Editing an antibody Fv against an Smr domain-containing protein

The target, an Smr domain-containing protein from the PVC group: MRTIPEYDLHPRGTHVDAALASLERYVSSARAHGPALFAVITGYGSGGGTSRIKEAVLAACAVYRRQNHIRGYLDGEYAGDIFSMQALAFPRLAELPPLYKRSPNPGLVFICI

The starting Fv, numbered sequentially along each chain: VH: QVQLQQSGADLVRPGASVKLSCTASGFTVTNNYIHWVKQRPEQGLEWIGRILPKYSFTKYAPKFQDKATLTADTSSNTAYLQLSSLTSEDTAVYYCGRIDENESWGQGTTLTVSS VL: DIVMTQSQKLMSTSVGDRVSITCKASQIIIIVVAWYQQKPGQSPKPLIYLASNRFTGVPDRFTGSGSGTDFTLTINNVQSDDLADYFCLQRYSDPLTFGAGTKLELK

Predicted structure:
């Protein structure tokens, strides 16, 4: 797998509720039709911290994981961190294109069906 | 050869600010988390925070939120720790480091805050 | 914040001995712990990650074990070069936190 889809959840000042609605649509579509591994773009805070959208997306992914709607998710902040259980526990880590590990992007969340 | 070179020892007065530097060679800071750690004999090692320079993405330990500011200059391949409103509690050795599979630590900078 | 407790501050040993240094987390951290060695005047040196994996170049007489809350660094066949301070570090959640350290010295 050379590349994975990236779906933007925050175009043009998107509110958290709209971002979560888009996330649900992408997850539902992926469960039915693929892809088995994709990224969502959440952005990051203007002060260099975690955005409100990213916080909400991570919380939603935790719910989806508990419901077995997804197999796992990985915060892009930790994608290249081999000393982190979050990365090692991600089911399709080996399929993740190396660029995401070599150049971590805290504005992404990876989702595996 | 991977190396992190820190600025030299510093003696400062209470109430001042200081900016400590950490320059990388053998790798670029741009895509690597650079961590900062404080060490005092009585309190051991304390994590201050980390920066990912490409995005200016920072995380701080709550204890250091109002004390420390992490920045980086990718053109000079250098990370910085700024400490404000210095007190005697800030007297310590400060390390920068990559805390990953290619782990590397700077040699440390001794900061002494004395009147 | 997760507190990492190293109950032994100082341990005396002899060359050739087996030494076990313990670290206890204030909550379950699964296996997300690392161990560091620090000699006087030097920066910390990584030994172990994810409780039991050695960093490249670390002698196999250093072994890590444990899961959940209780972790152990074991040094078999202690050498004089192993006399140092040893710290655990949790990377399970921010802020990252270190144990207070255990100093290993000769009898």

All structures and binding outcomes here were predicted by computer, and none was measured in an experiment.

Design 1. Heavy-chain Y55->V: predicted binding deteriorated sharply versus the starting Fv, the initial running best. In CDR-H2, the tyrosine had packed against target loop residues Y44, N105 and P106 and hydrogen-bonded to N105. Valine is much shorter and has no hydroxyl, so it probably could neither span that surface nor supply the bond. The variant could not be placed reliably on the target.

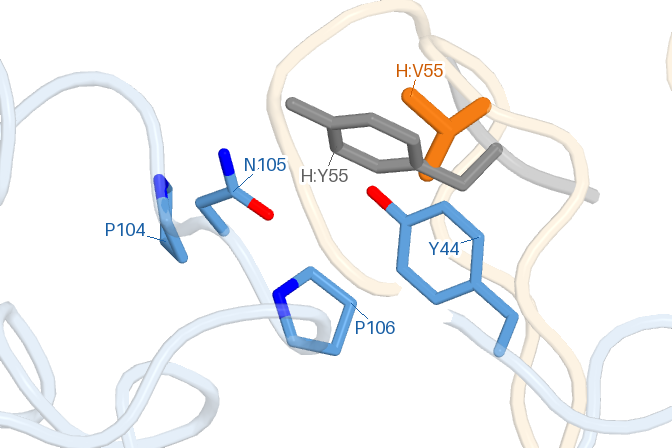
Heavy-chain Y55->V beside target Y44, N105 and P106, with the old side chain in gray, the new one in orange and target residues in blue. Only one of the repeated predictions is pictured each time, with dashes for its possible hydrogen bonds; only those that persist from model to model count as bonds in the text.

Design 2. Heavy-chain D100->F presumably made the binder far inferior to the running best. The CDR-H3 aspartate had only grazed target F83, and the variant had no dependable bound structure. So slight a contact does not explain the loss, though a bulky ring may have crowded the site or disturbed the loop.

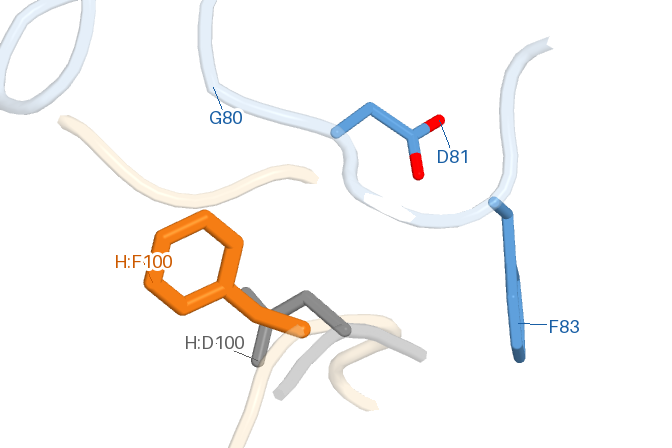
Heavy-chain D100->F near target G80, D81 and F83.

Design 3. Heavy-chain K54->S/T58->D with light-chain F55->Y yielded a much looser predicted binder. In CDR-H2, K54 had hydrogen-bonded to target S103, and T58 had paired backbone to backbone with target G48. Light-chain F55 had merely brushed target F83. Serine may have been too short to reach S103, and aspartate may have unsettled the backbone pairing, but no trustworthy complex emerged and the edits could not be judged separately.

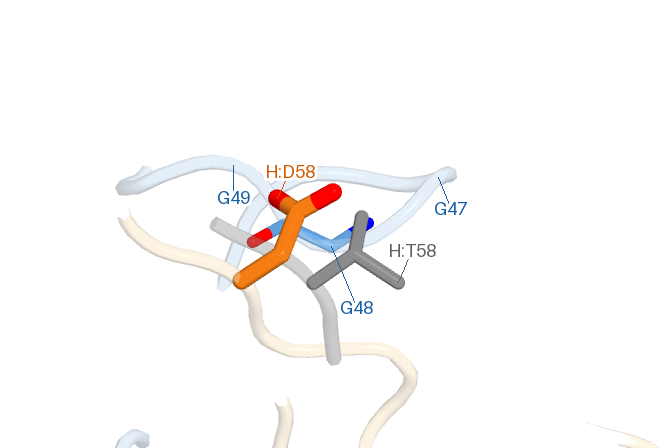
Heavy-chain T58->D beside target G47, G48 and G49.

Design 4. Heavy-chain N31->S/S56->G/F57->A was a probable impairment, and a large one. N31 in CDR-H1 had packed and hydrogen-bonded against target S103. In CDR-H2, S56 had skimmed target G48, while F57 had lain against target G49, E77 and P106. Every edit shrank a side chain, and together they plausibly removed too much contact surface. The binding position became uncertain.

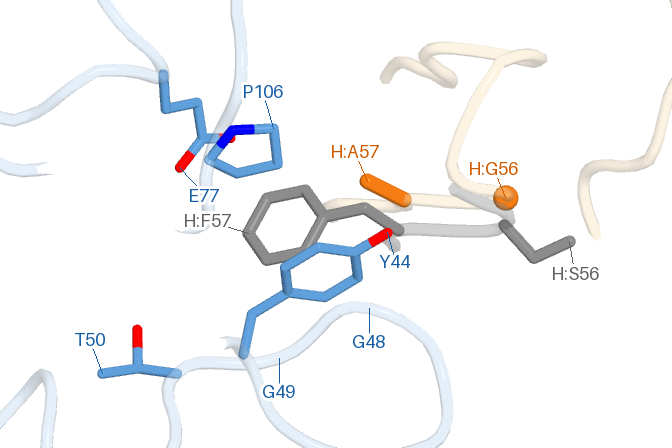
Heavy-chain S56->G/F57->A near target Y44, G48, G49, E77 and P106.

Design 5. Heavy-chain R50->M/K54->T with light-chain V32->Y came out as probably far looser than the running best. R50 in CDR-H2 had formed a salt bridge with target E77 and a hydrogen bond with target Y78, neither of which methionine can reproduce. The heavy-chain K54 bond to target S103 was also at stake, and a large ring replaced the CDR-L1 valine against target M85. Any of these could have contributed, and no convincing arrangement was found.

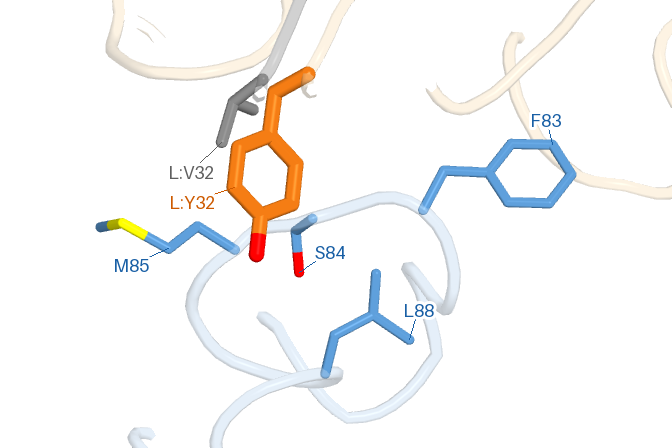
Light-chain V32->Y near target F83, S84, M85 and L88.

Design 6. Heavy-chain Y33->I/Y55->R/F57->V: computed binding fell steeply versus the running best. Y33 in CDR-H1 had packed on target E77 and P104 and hydrogen-bonded to the E77 backbone, while Y55 and F57 had both rested on target P106. Aromatic rings fit well against proline, so losing them together may have stripped the support from this loop. No reliable complex remained to check that idea.

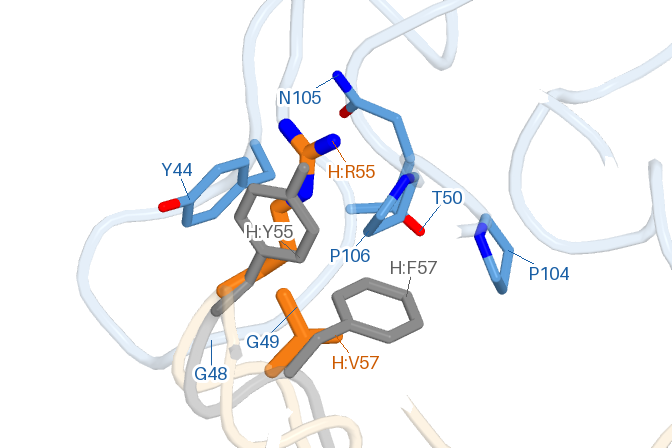
Heavy-chain Y55->R/F57->V laid onto the earlier design's pose, near target Y44, G49, N105 and P106.

Design 7. Heavy-chain F57->Y/K59->Y with light-chain I31->L presumably left the binder well below the running best. Position 57 kept its ring, and I31 had made no lasting target contact. K59 in CDR-H2, however, had formed a salt bridge with target E77. Trading that charge for a bulky ring was one possible cause, but the model could not settle on a binding position and no edit was tested alone.

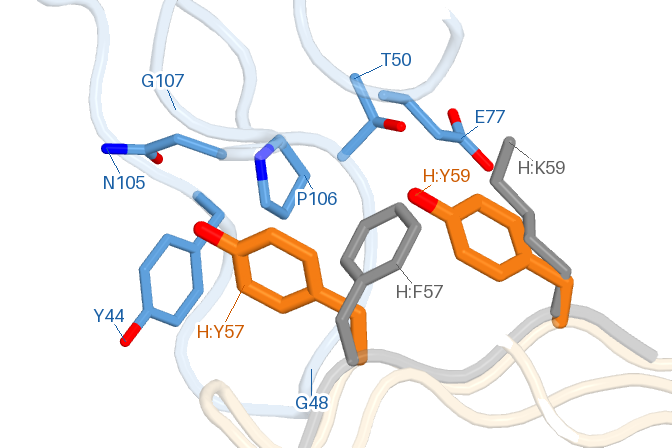
Heavy-chain F57->Y/K59->Y laid onto the earlier design's pose, near target Y44, T50, E77 and P106.

Design 8. Heavy-chain Y33->K yielded a tighter predicted binder and became the running best. The lysine gave up the tyrosine's contact with target P104 and its bond to the target E77 backbone, but still packed on E77 and formed salt bridges with both E77 and target D81. A flexible positive side chain apparently suited this acidic patch better than a ring. Nearby, heavy-chain K59 lost its E77 salt bridge, F57 exchanged target G49 for Y44, and T58 bonded to the target G48 backbone through its side chain instead of its own backbone.

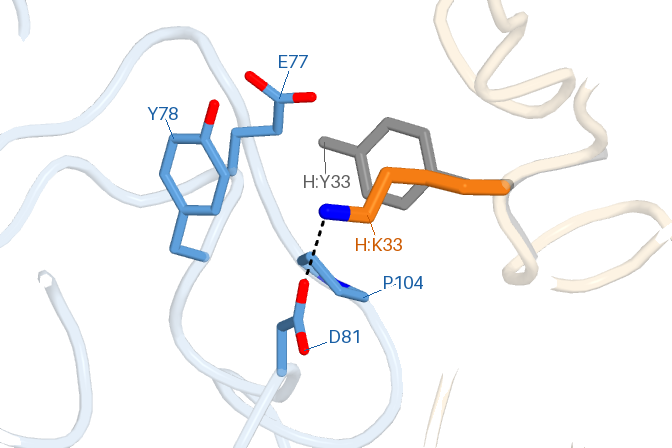
Heavy-chain Y33->K among target E77, Y78, D81 and P104.

Design 9. Heavy-chain F57->L was a probable impairment, so design 8 stood. Leucine kept the contacts with target E77 and P106 and touched G48, but no longer reached Y44. Heavy-chain L52 also came away from target P104 and P106, and T58 lost its bond to target G48. Heavy-chain K59 regained its salt bridge with target E77 and bonded to Y78, yet this did not compensate. The broad ring seemed to help seat the rest of CDR-H2.

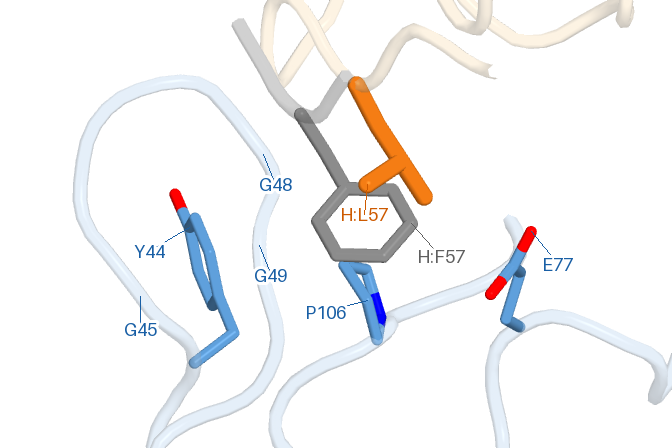
Heavy-chain F57->L near target Y44, G48, E77 and P106.

Design 10. Heavy-chain L52->A registered as probably much looser than the running best. This CDR-H2 leucine had packed against target P104 and P106, and without it the complex could not be modelled with confidence. Alanine's methyl group likely left a gap where the prolines had met a fitted nonpolar surface.

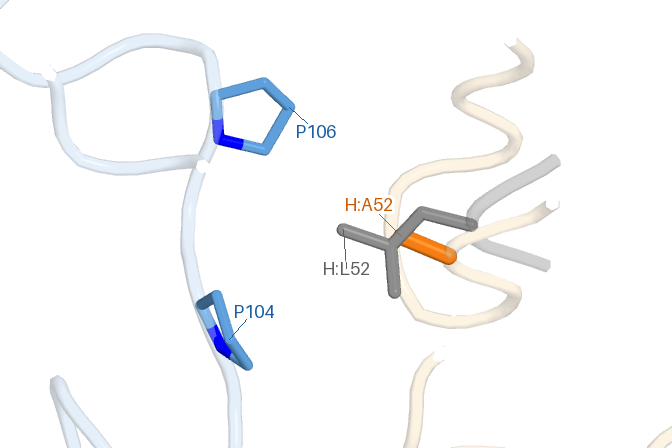
Heavy-chain L52->A beside target P104 and P106.

Design 11. Heavy-chain R50->E/F57->V with light-chain Y92->L: predicted binding deteriorated greatly versus the running best. Glutamate put a negative charge where arginine had paired with target E77, and valine removed the ring lying against target Y44, E77 and P106. Y92 in CDR-L3 had only lightly touched target M85 and Q86. Repulsion and lost packing were both plausible causes, though no dependable structure resulted.

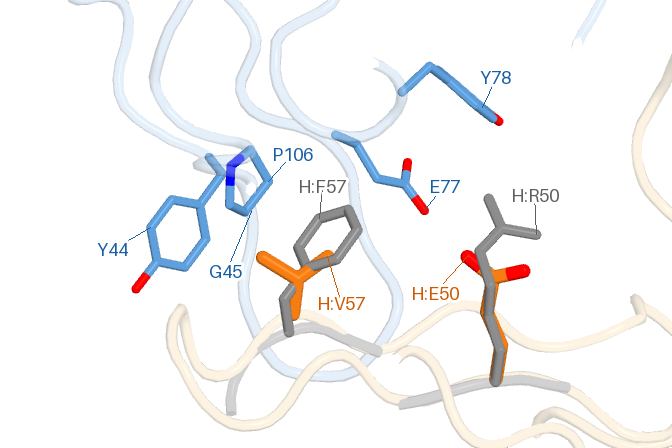
Heavy-chain R50->E/F57->V laid onto the earlier design's pose, near target Y44, E77, Y78 and P106.

Design 12. Light-chain I30->K presumably made the binder superior to the running best, and the edit was carried forward. In design 8, this CDR-L1 isoleucine had been only in marginal contact with target M85, whereas lysine packed against it. No salt bridge appeared, so the gain may have come from lysine's long, flexible carbon chain reaching the methionine.

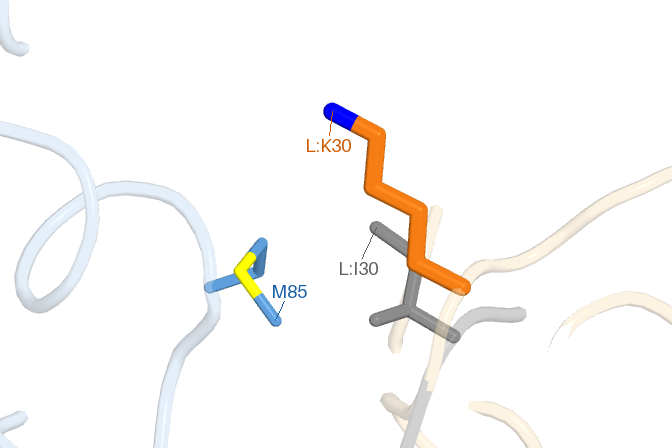
Light-chain I30->K beside target M85.

Design 13. Heavy-chain L52->F with light-chain L50->R/Y92->P yielded a far looser predicted binder, with no well-defined complex. Phenylalanine may have overfilled the leucine's place against target P104 and P106. In CDR-L2, arginine brought a charge to where L50 had packed on nonpolar target F83 and L88. Y92 had no persistent contact by then, but proline could have distorted CDR-L3. Their separate effects remained unknown.

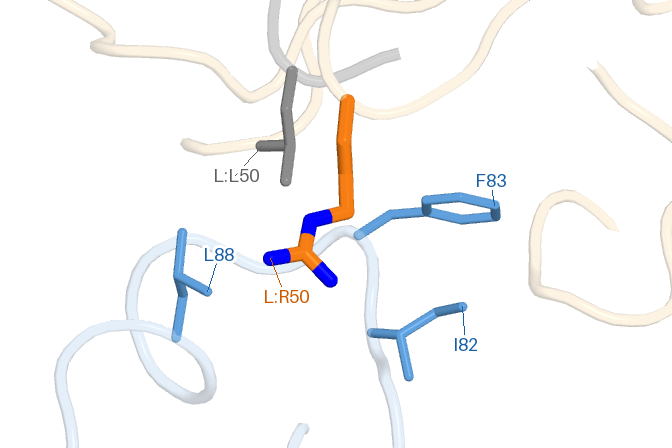
Light-chain L50->R near target I82, F83 and L88.

Design 14. Light-chain K30->Y was a probable impairment of large size, leaving design 12 as the running best. Tyrosine packed against target M85, just as lysine had, so the contacts did not explain the difference. Lysine's charge or flexibility may have mattered, since touching M85 was evidently not enough.

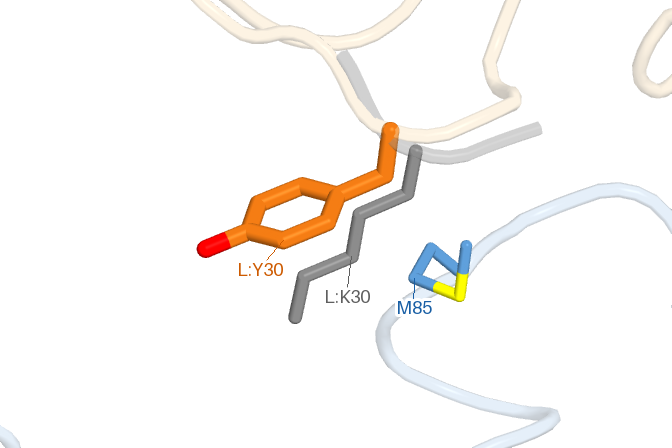
Light-chain K30->Y beside target M85.

Design 15. Heavy-chain F57->Y with light-chain Y49->M/R91->K came out as probably tighter than the running best, and all three edits were kept. Y57 retained the packing on target Y44, E77 and P106, added G48 and G49, and hydrogen-bonded to target T50 and K54. Framework M49 packed on target F83, as the tyrosine had. K91 in CDR-L3 preserved the salt bridge with target D81 while also packing on F83 and bonding to its backbone. No edit could take sole credit. F57->Y had also appeared in design 7, so its value may have depended on the surrounding residues.

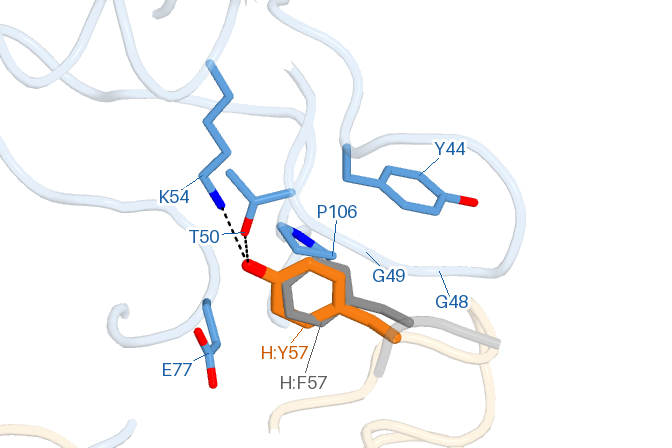
Heavy-chain F57->Y among target Y44, G48, T50, K54, E77 and P106.

Design 16. Heavy-chain Y57->L/E101->Y with light-chain V33->D: modelled binding dropped far below the running best. Leucine lost target Y44 and G49 and the hydrogen bonds to target T50 and K54. In CDR-H3, Y101 removed a negative charge near target D81, kept I82 and added F83, while light-chain D33 lost the valine's faint touch on F83. The Fv shifted on the target. Heavy-chain K33 traded its packing and salt bridge with target E77 for a bond to that residue's backbone, and heavy-chain R50 lost target Y78. New light-chain Y92 contacts with target M85 and L88 apparently could not offset these losses.

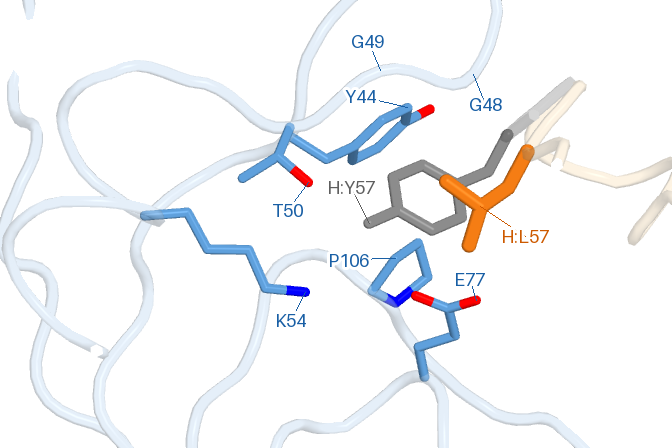
Heavy-chain Y57->L near target Y44, G49, T50, K54, E77 and P106.

Design 17. Heavy-chain T28->S/E103->D with light-chain V32->I presumably lifted the binder above the running best, and the edits were retained. Neither heavy-chain position held a stable target contact before or after. Light-chain I32, slightly larger than valine, kept target F83 and M85 and added S84. Heavy-chain K33 and T58 gained hydrogen bonds to the backbones of target E77 and G48, respectively, and heavy-chain I99 packed on F83. A snugger fit at position 32 was a plausible explanation, but that edit was not isolated.

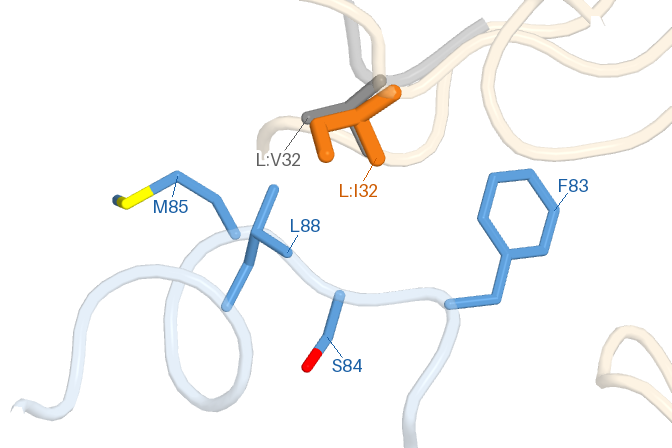
Light-chain V32->I beside target F83, S84, M85 and L88.

Design 17 was the best overall, with a confidently modelled interface and far better predicted binding than the starting Fv. It carried heavy-chain T28->S/Y33->K/F57->Y/E103->D and light-chain I30->K/V32->I/Y49->M/R91->K.

Its sequence: VH: QVQLQQSGADLVRPGASVKLSCTASGFSVTNNKIHWVKQRPEQGLEWIGRILPKYSYTKYAPKFQDKATLTADTSSNTAYLQLSSLTSEDTAVYYCGRIDENDSWGQGTTLTVSS VL: DIVMTQSQKLMSTSVGDRVSITCKASQIIKIIVAWYQQKPGQSPKPLIMLASNRFTGVPDRFTGSGSGTDFTLTINNVQSDDLADYFCLQKYSDPLTFGAGTKLELK

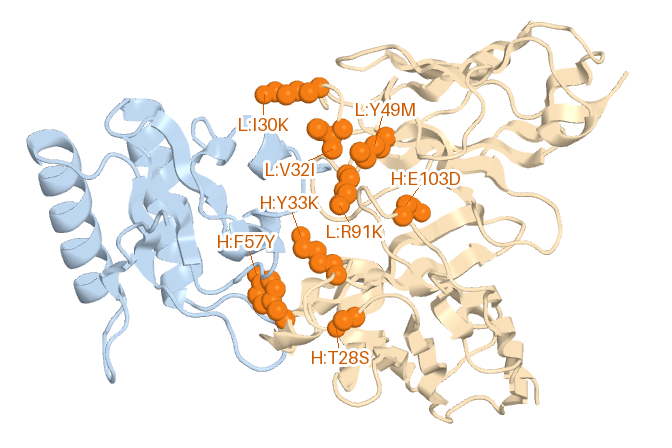
The whole final complex, with the target in pale blue, the binder in pale orange and side chains that differ from the start as orange spheres.

Against this target, the predictions favored positive side chains facing acidic E77 and D81, supplied by heavy-chain K33 and R50 and light-chain K91. Along the target loops bearing Y44 and P104 to P106, they favored leucine at heavy-chain 52 and aromatic rings at 55 and 57, with the Y57 hydroxyl reaching target T50 and K54. Heavy-chain N31, K54 and T58 added hydrogen bonds to target S103 and G48. Around target F83 and M85, the favored surface was moderately sized and nonpolar, including light-chain I32, M49 and L50 and heavy-chain I99. Lysine was preferred at light-chain 30, although it had no steady contact in the final model.

The predictions argued against shrinking heavy-chain 52, 55 or 57, and against phenylalanine at heavy-chain 100 or tyrosine at light-chain 30. With less certainty, because those edits came in combinations, they also disfavored removing or reversing the charge of heavy-chain R50 and placing charged residues at light-chain 33 or 50, beside the target's nonpolar F83.